Reading a series of nanobody mutants against a histidine kinase

The target was a histidine kinase from Alphaproteobacteria, possibly just one domain of the protein.

Target sequence: MIDWDRVAELRDEVGAEDFREVVDLFLEEVDEVIKRMKAMSDSSSLEQDLHFLKGSSLNLGFAAFSALCRDGEKAAREGRSEVINMAKIFDSYAQSRSEFISRAVA

Starting nanobody (VHH) sequence: QVQLVESGGGMVQPGGSLRLSCAASGFPISKLSLSWVRRAPGKGPEWVSTILYSTNYKNYADSVKGRFTISRDNAKNTLYLQMNSLKPEDTALYYCAAINLYTLKLHWGQGTQVTVSS

Predicted starting complex, target first:
């Protein structure tokens, strides 16, 4: 689920204090996007949301979640939003988020 | 190269108002998550408000809800904090902070002083 080598690299790049701020902001941002996606009945912003989730989550090491968002972004761009397994994307985020918090922020 | 410069601070009596500005250069603020953080004398940093990049949702610390409003003007590349009903407890150095969520780089301004006293 998580690329822990990338997480360690990021922590070294930004320093321990700024890393905490980056993580808190990232989780707040992604949580709000996930919440919006769950509440929406149409796919008008789906490609844009999946693009954001793909890019931001990869850099924090959410490799599995990012890959699912990439595949979903491609499908949405091609007008095939109906084939996107949103439940799988949401489950991957929940699992990745839980794993990340238990190890990176504990 | 993101650079942030705060302005609009000053001395004001309790109950007064100020509008802080944070002018950004080197990157469009429309693509950043943006926050105000303050540091009171002898205290550590206290988060004040955030406007989220992804959803444009605005969040506030409980101590400022109903009195402060965060906003941005993408055309002017500027973040604002409208501060109403100011209290002596709001006296602090106010910083803007910006993060690019695609690079995870965090940027801080130098701060602008707000002093609320009789």
């Amino acid at each position: 689920m998580i690329d822990w080598d990338r997480v360690a690299e990021l922590r070294d790049e930004v320093g321990a204090e700024d890393f905490r701020e980056v993580v808190d902001l990232f989780l707040e941002e992604v949580d709000e996007v996930i919440k919006r996606m769950k509440a929406m009945s149409d796919s008008s912003s789906l490609e844009q949301d999946l693009h954001f989730l793909k890019g931001s989550s990869l850099n924090l090491g959410f490799a599995a979640f990012s890959a699912l968002c990439r595949d979903g972004e491609k499908a949405a761009r091609e007008g095939r939003s109906e084939v996107i397994n949103m439940a799988k994307i949401f489950d991957s985020y929940a699992q990745s988020r839980s794993e990340f918090i238990s190890r990176a922020v504990a | 190269q993101v650079q942030l410069v705060e302005s609009g601070g000053g001395m004001v009596q309790p109950g007064g108002s100020l509008r802080l500005s944070c002018a950004a250069s080197g990157f469009p603020i429309s693509k950043l998550s943006l926050s105000w953080v303050r540091r009171a004398p002898g205290k550590g940093p206290e988060w004040v408000s955030t406007i989220l990049y992804s959803t444009n949702y605005k969040n506030y610390a409980d101590s400022v809800k109903g009195r402060f409003t965060i906003s941005r003007d993408n055309a002017k590349n500027t973040l604002y904090l409208q501060m109403n009903s100011l209290k002596p407890e709001d006296t602090a150095l106010y910083y803007c902070a910006a993060i690019n969520l695609y690079t995870l780089k965090l940027h801080w301004g130098q701060g602008t002083q707000v002093t609320v006293s009789s």

The site lay on the target's helices, where an acidic stretch (D18, E21, E28, E29, E32) bordered a hydrophobic patch (L10, V22, L25, F26, F52, L60). Residues are numbered sequentially along each chain, without an antibody scheme. Nothing was measured at the bench, so all the structures and effects on binding below are computed predictions.

In the starting design, binder S33 in CDR1 and Y53 and S54 in CDR2 hydrogen bonded to target E29, while CDR3 covered the hydrophobic patch. Each mutant was made from the baseline, meaning the best design up to that point, and compared with it.

The first mutant, S33T with L106E, scored far below the baseline. Binder S33 had hydrogen bonded to target E29, and L106 had rested against target D18, E21 and V22. The mutant could not be placed reliably on the target, so its contacts are unknown. A glutamate beside two carboxylates would plausibly be repelled, but the threonine may also have contributed.

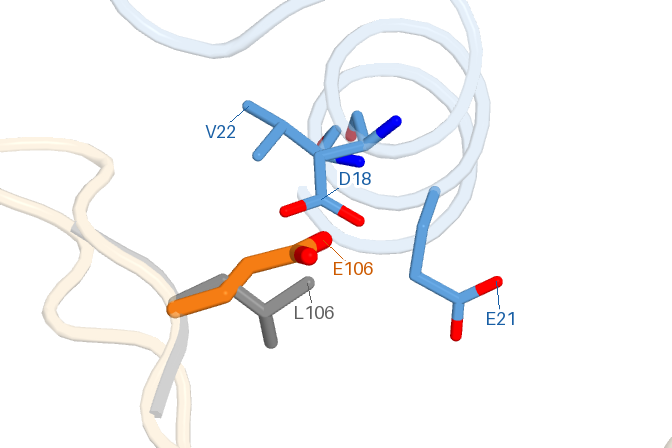
L106E laid onto the earlier design's pose, with the old side chain in gray, the new one in orange and target D18, E21 and V22 in blue. These views use one predicted model apiece and draw its polar contacts as dashes; the description keeps to bonds found in a majority of the models.

With L52Y and S54A, predicted affinity was higher, and this became the baseline. The tyrosine lay against target E28, E29 and E32, as the leucine had. The alanine kept the backbone hydrogen bond to target E29 and the contact with target F52, but lost the serine's other bonds to E29 and R36. Binder N59 also lost its bond to target E28. Hydrogen bonds must repay the cost of removing water from polar groups, so these may have been worth little, though neither mutation was tested alone.

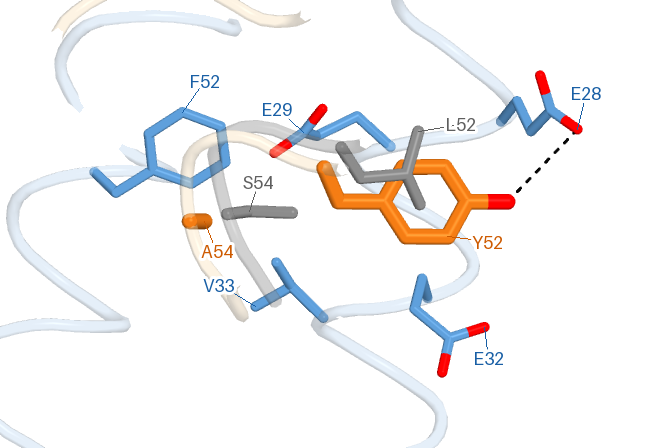
S54A and L52Y beside target E28, E29, E32, V33 and F52.

T55Y was predicted to bind more weakly and was dropped. The threonine had touched target E32, V33 and R36. The tyrosine kept V33 and R36 and reached target D49 with a hydrogen bond, but left E32. Perhaps the new bond could not make up for the close fit of a short side chain against the helix.

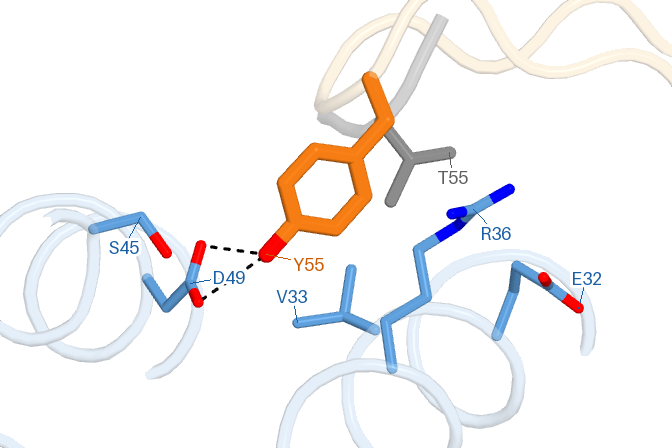
T55Y with target E32, V33, R36 and D49.

The modelled interface improved with Y52F and L101M, and both were carried forward. Removing the hydroxyl at binder position 52 left its contacts unchanged. The methionine retained the leucine's contacts with target F26, E29 and F52 and added S56. A flexible, unbranched chain may have fitted better among those aromatic rings, but the gain belonged to the pair.

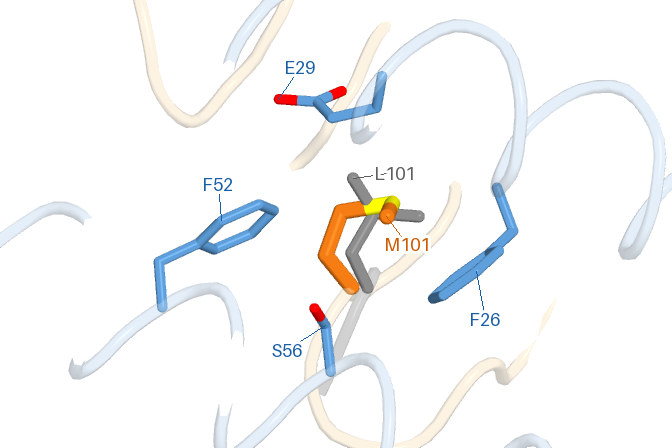
L101M among target F26, E29, F52 and S56.

Y53G gave a much lower predicted affinity. The backbone hydrogen bond to target E29 survived, but the contact with target F52 went with the ring. Elsewhere, binder Y102 gained target H51 and binder M101 lost target S56. The likely costs were lost aromatic packing and a floppier loop, since glycine allows many more backbone conformations.

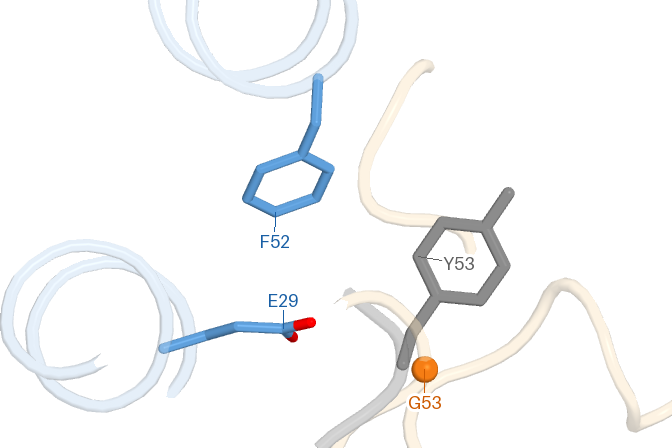
Y53G next to target E29 and F52.

The calculation strongly disfavored L104V with L106Y. At binder position 104, valine kept target L10 and N59 but exchanged L60 for F26. At 106, tyrosine kept target V22 and lost D18. Binder I99 also came away from target V22, M101 from target S56, and framework residue W108 lost a hydrogen bond to target D18. Shrinking one leucine while enlarging the other seems to have unsettled CDR3 as a whole.

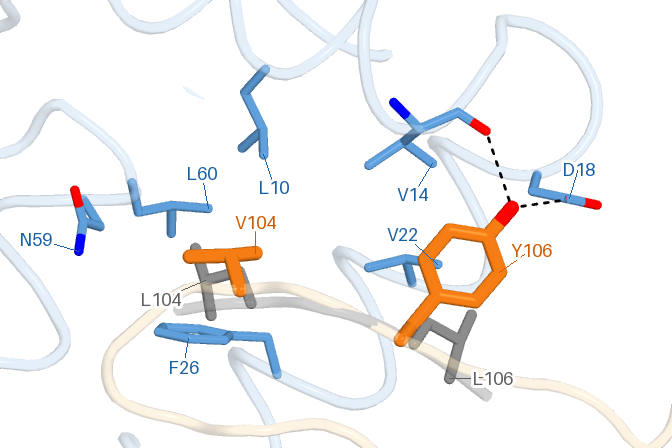
L104V and L106Y with target L10, D18, V22, F26, N59 and L60.

L106K on its own was predicted to bind far more weakly. The leucine had touched target D18 and V22, whereas the lysine formed salt bridges with D18 and E21 and left V22. Among several other shifts, binder W108 lost its bond to target D18. Complementary charge was not enough here, probably because covering the valine with a nonpolar side chain mattered more.

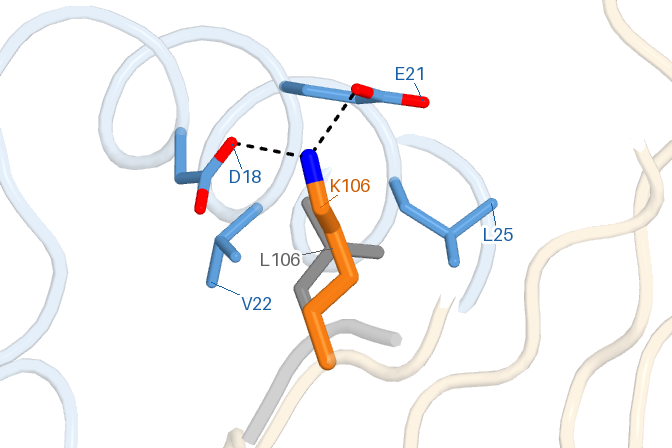
L106K near target D18, E21, V22 and L25.

K31E with F52L scored about level with the baseline, which stayed in place. Binder position 31 had no persistent target contact with either charge. Leucine at 52 met target E28, E29 and E32 just as phenylalanine had, while neighboring contacts shifted, with binder N59 bonding to target E28 and binder W47 leaving it. This suggested that position 52 did not need a ring.

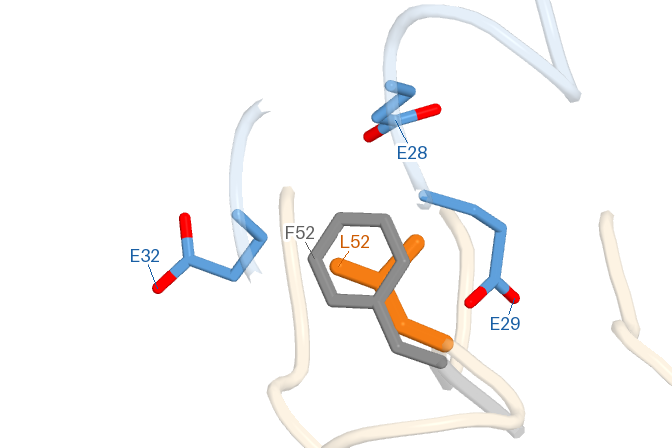
Binder F52L against target E28, E29 and E32.

Predicted affinity was essentially unchanged by F52N, and it was not kept. The asparagine gave up the ring's packing against target E28 and E32 but hydrogen bonded to E28 and E29. Binder N59 again took over from W47 at target E28. Polar bonding and nonpolar packing appeared to be a roughly even trade here.

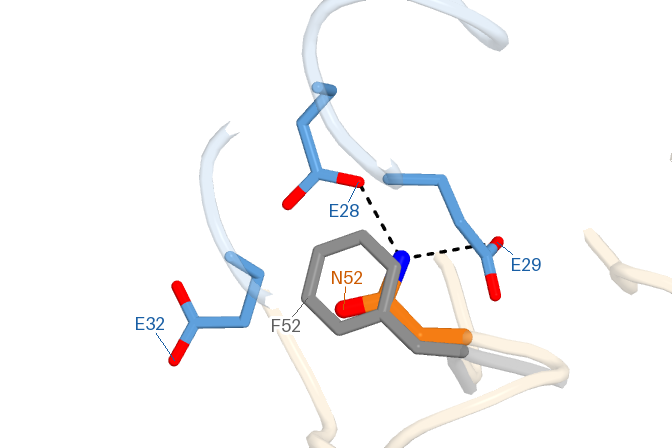
Binder F52N against target E28, E29 and E32.

The mutant carrying S33I and F52V scored far below the baseline. No trustworthy complex emerged, so the new contacts could not be read. Isoleucine cannot make the serine's side-chain hydrogen bond to target E29, and valine has less reach than the ring that lay along target E28, E29 and E32. Both mutants that altered binder S33 lacked a reliable placement, which hints that the serine mattered, although each carried a second mutation.

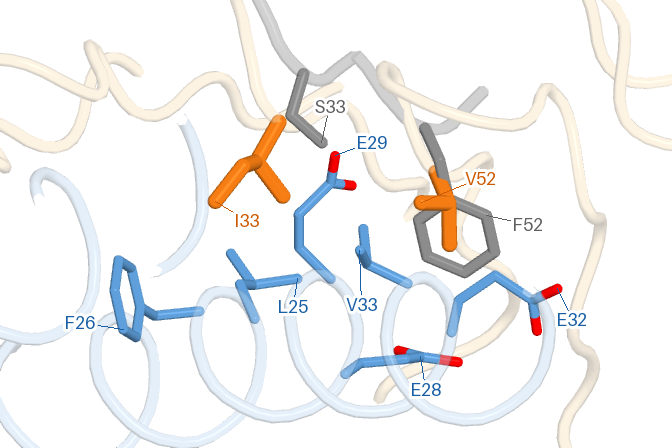
Binder F52V and S33I with target L25, F26, E28, E29, E32 and V33.

I99L was favored by the calculation and became the baseline. Both isomers touched target V22 and L25, and the only other change was that binder T55 lost target V33, so the contacts do not explain the gain. Moving the branch point away from the backbone may have allowed a more comfortable fit.

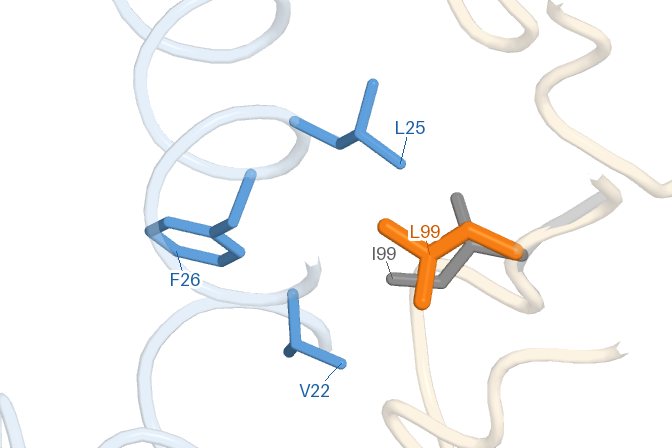
I99L beside target V22, L25 and F26.

With F52Y and L99F, the modelled interface deteriorated. The tyrosine kept the same partners, and the phenylalanine at 99 added target F26 to V22 and L25. Nearby, binder L106 exchanged target D18 for L25, and binder W108 lost both target D18 and E21. The larger ring may have displaced the end of CDR3, although a cost from the tyrosine could not be excluded.

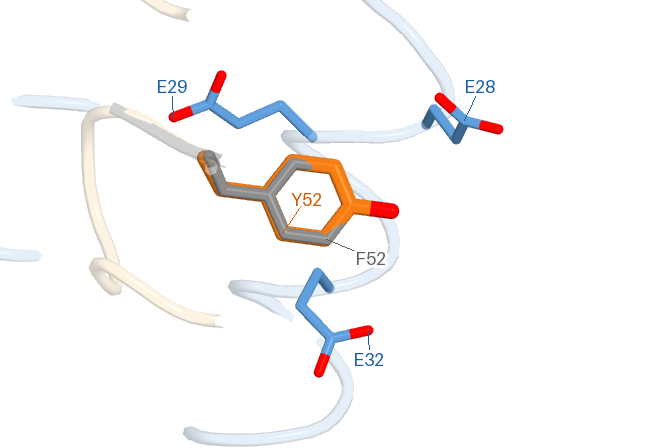
Binder F52Y against target E28, E29 and E32.

Predicted affinity was far lower for M101Y with Y102H. The tyrosine at 101 lost target S56 but made hydrogen bonds to target E29, N59 and the backbone of L25. The histidine kept the backbone bond to target N59 while losing the old ring's contacts with target F52 and G55. The added bonds apparently could not offset that lost packing, the extra bulk at 101, or both.

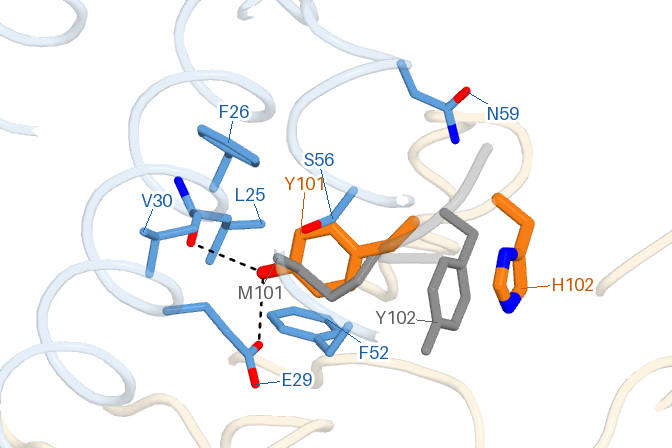
M101Y and Y102H among target L25, F26, E29, F52, S56 and N59.

The triple mutant F52Q, Y57L and N59R was predicted to bind more tightly and became the baseline. Binder N59 had only grazed target E28, whereas the arginine formed salt bridges with E28 and E32. The glutamine stayed against target E29 and E32, and the leucine kept the tyrosine's contact with E32. Binder T55 moved from target R36 to E32 and V33, and M101 lost target S56. A long cation reaching two glutamates one helical turn apart is an appealing explanation, but no mutant isolated it.

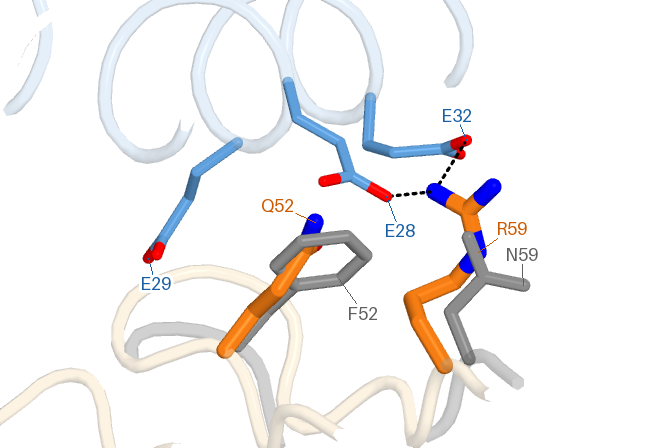
Binder F52Q and N59R with target E28, E29 and E32.

Y102F made no clear difference to predicted affinity, so the tyrosine stayed. Phenylalanine preserved the contacts with target F52 and G55 and the backbone bond to target N59, and also touched H51. The hydroxyl therefore seemed dispensable.

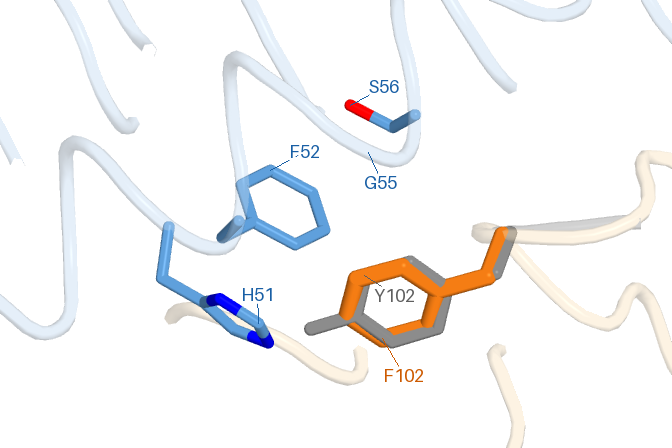
Y102F beside target H51, F52, G55 and S56.

S35M with Y102H scored below the baseline. The methionine settled against target L25, which the serine had hardly reached. The histidine once more held the backbone bond to target N59 and lost target F52 and G55. Seeing that loss twice suggested that a smaller, more polar ring suited this spot poorly, though histidine was never tried alone.

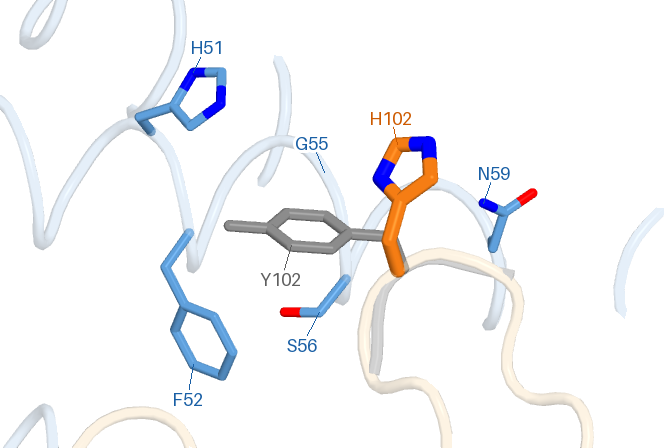
Y102H beside target H51, F52, G55, S56 and N59.

The combination of P28T, Q52L and A54S was disfavored by the calculation. Binder position 28 made no lasting target contact before or after. The leucine added target E28 to the glutamine's contacts, and the serine regained hydrogen bonds to the side chain and backbone of target E29 in place of the alanine's packing there. This agreed with the earlier S54A mutant in pointing toward alanine, but position 52 changed in both comparisons.

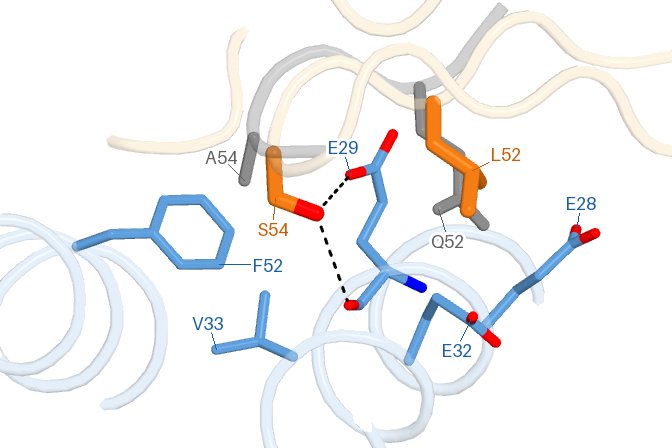
A54S and Q52L with target E28, E29, E32, V33 and F52.

The best design overall was the baseline set by F52Q, Y57L and N59R. Relative to the start it carried L52Q, S54A, Y57L, N59R, I99L and L101M. It scored far above the starting design, and its interface was predicted with confidence.

Final sequence: QVQLVESGGGMVQPGGSLRLSCAASGFPISKLSLSWVRRAPGKGPEWVSTIQYATNLKRYADSVKGRFTISRDNAKNTLYLQMNSLKPEDTALYYCAALNMYTLKLHWGQGTQVTVSS

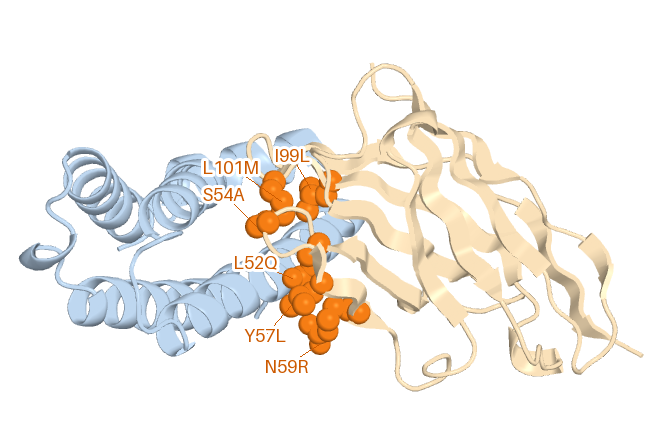
The whole final complex, with the target in pale blue, the binder in pale orange and the side chains that differ from the start as orange spheres.

On the target's hydrophobic patch, the predictions favored a CDR3 with well-sized nonpolar side chains: leucine at binder positions 99, 104 and 106 around target V22, methionine at 101 against target F26 and F52, and tyrosine or phenylalanine at 102 over target F52 and G55. Around target E29 they favored binder S33, Y53 and A54, with the ring at 53 resting on target F52. At target E28 and E32, the preferred combination had arginine at binder position 59 with leucine at 57 and glutamine at 52, a position that accepted several quite different side chains.

The predictions disfavored charge at binder position 106, glycine at 53 and tyrosine at 55. They also went against mutants that included a replacement for S33, larger rings at 99, 101 or 106, valine at 104 or histidine at 102. Extra hydrogen bonds and salt bridges were a poor guide by themselves, and positive charge accompanied a higher predicted affinity only where it reached the target's acids while leaving the hydrophobic patch covered.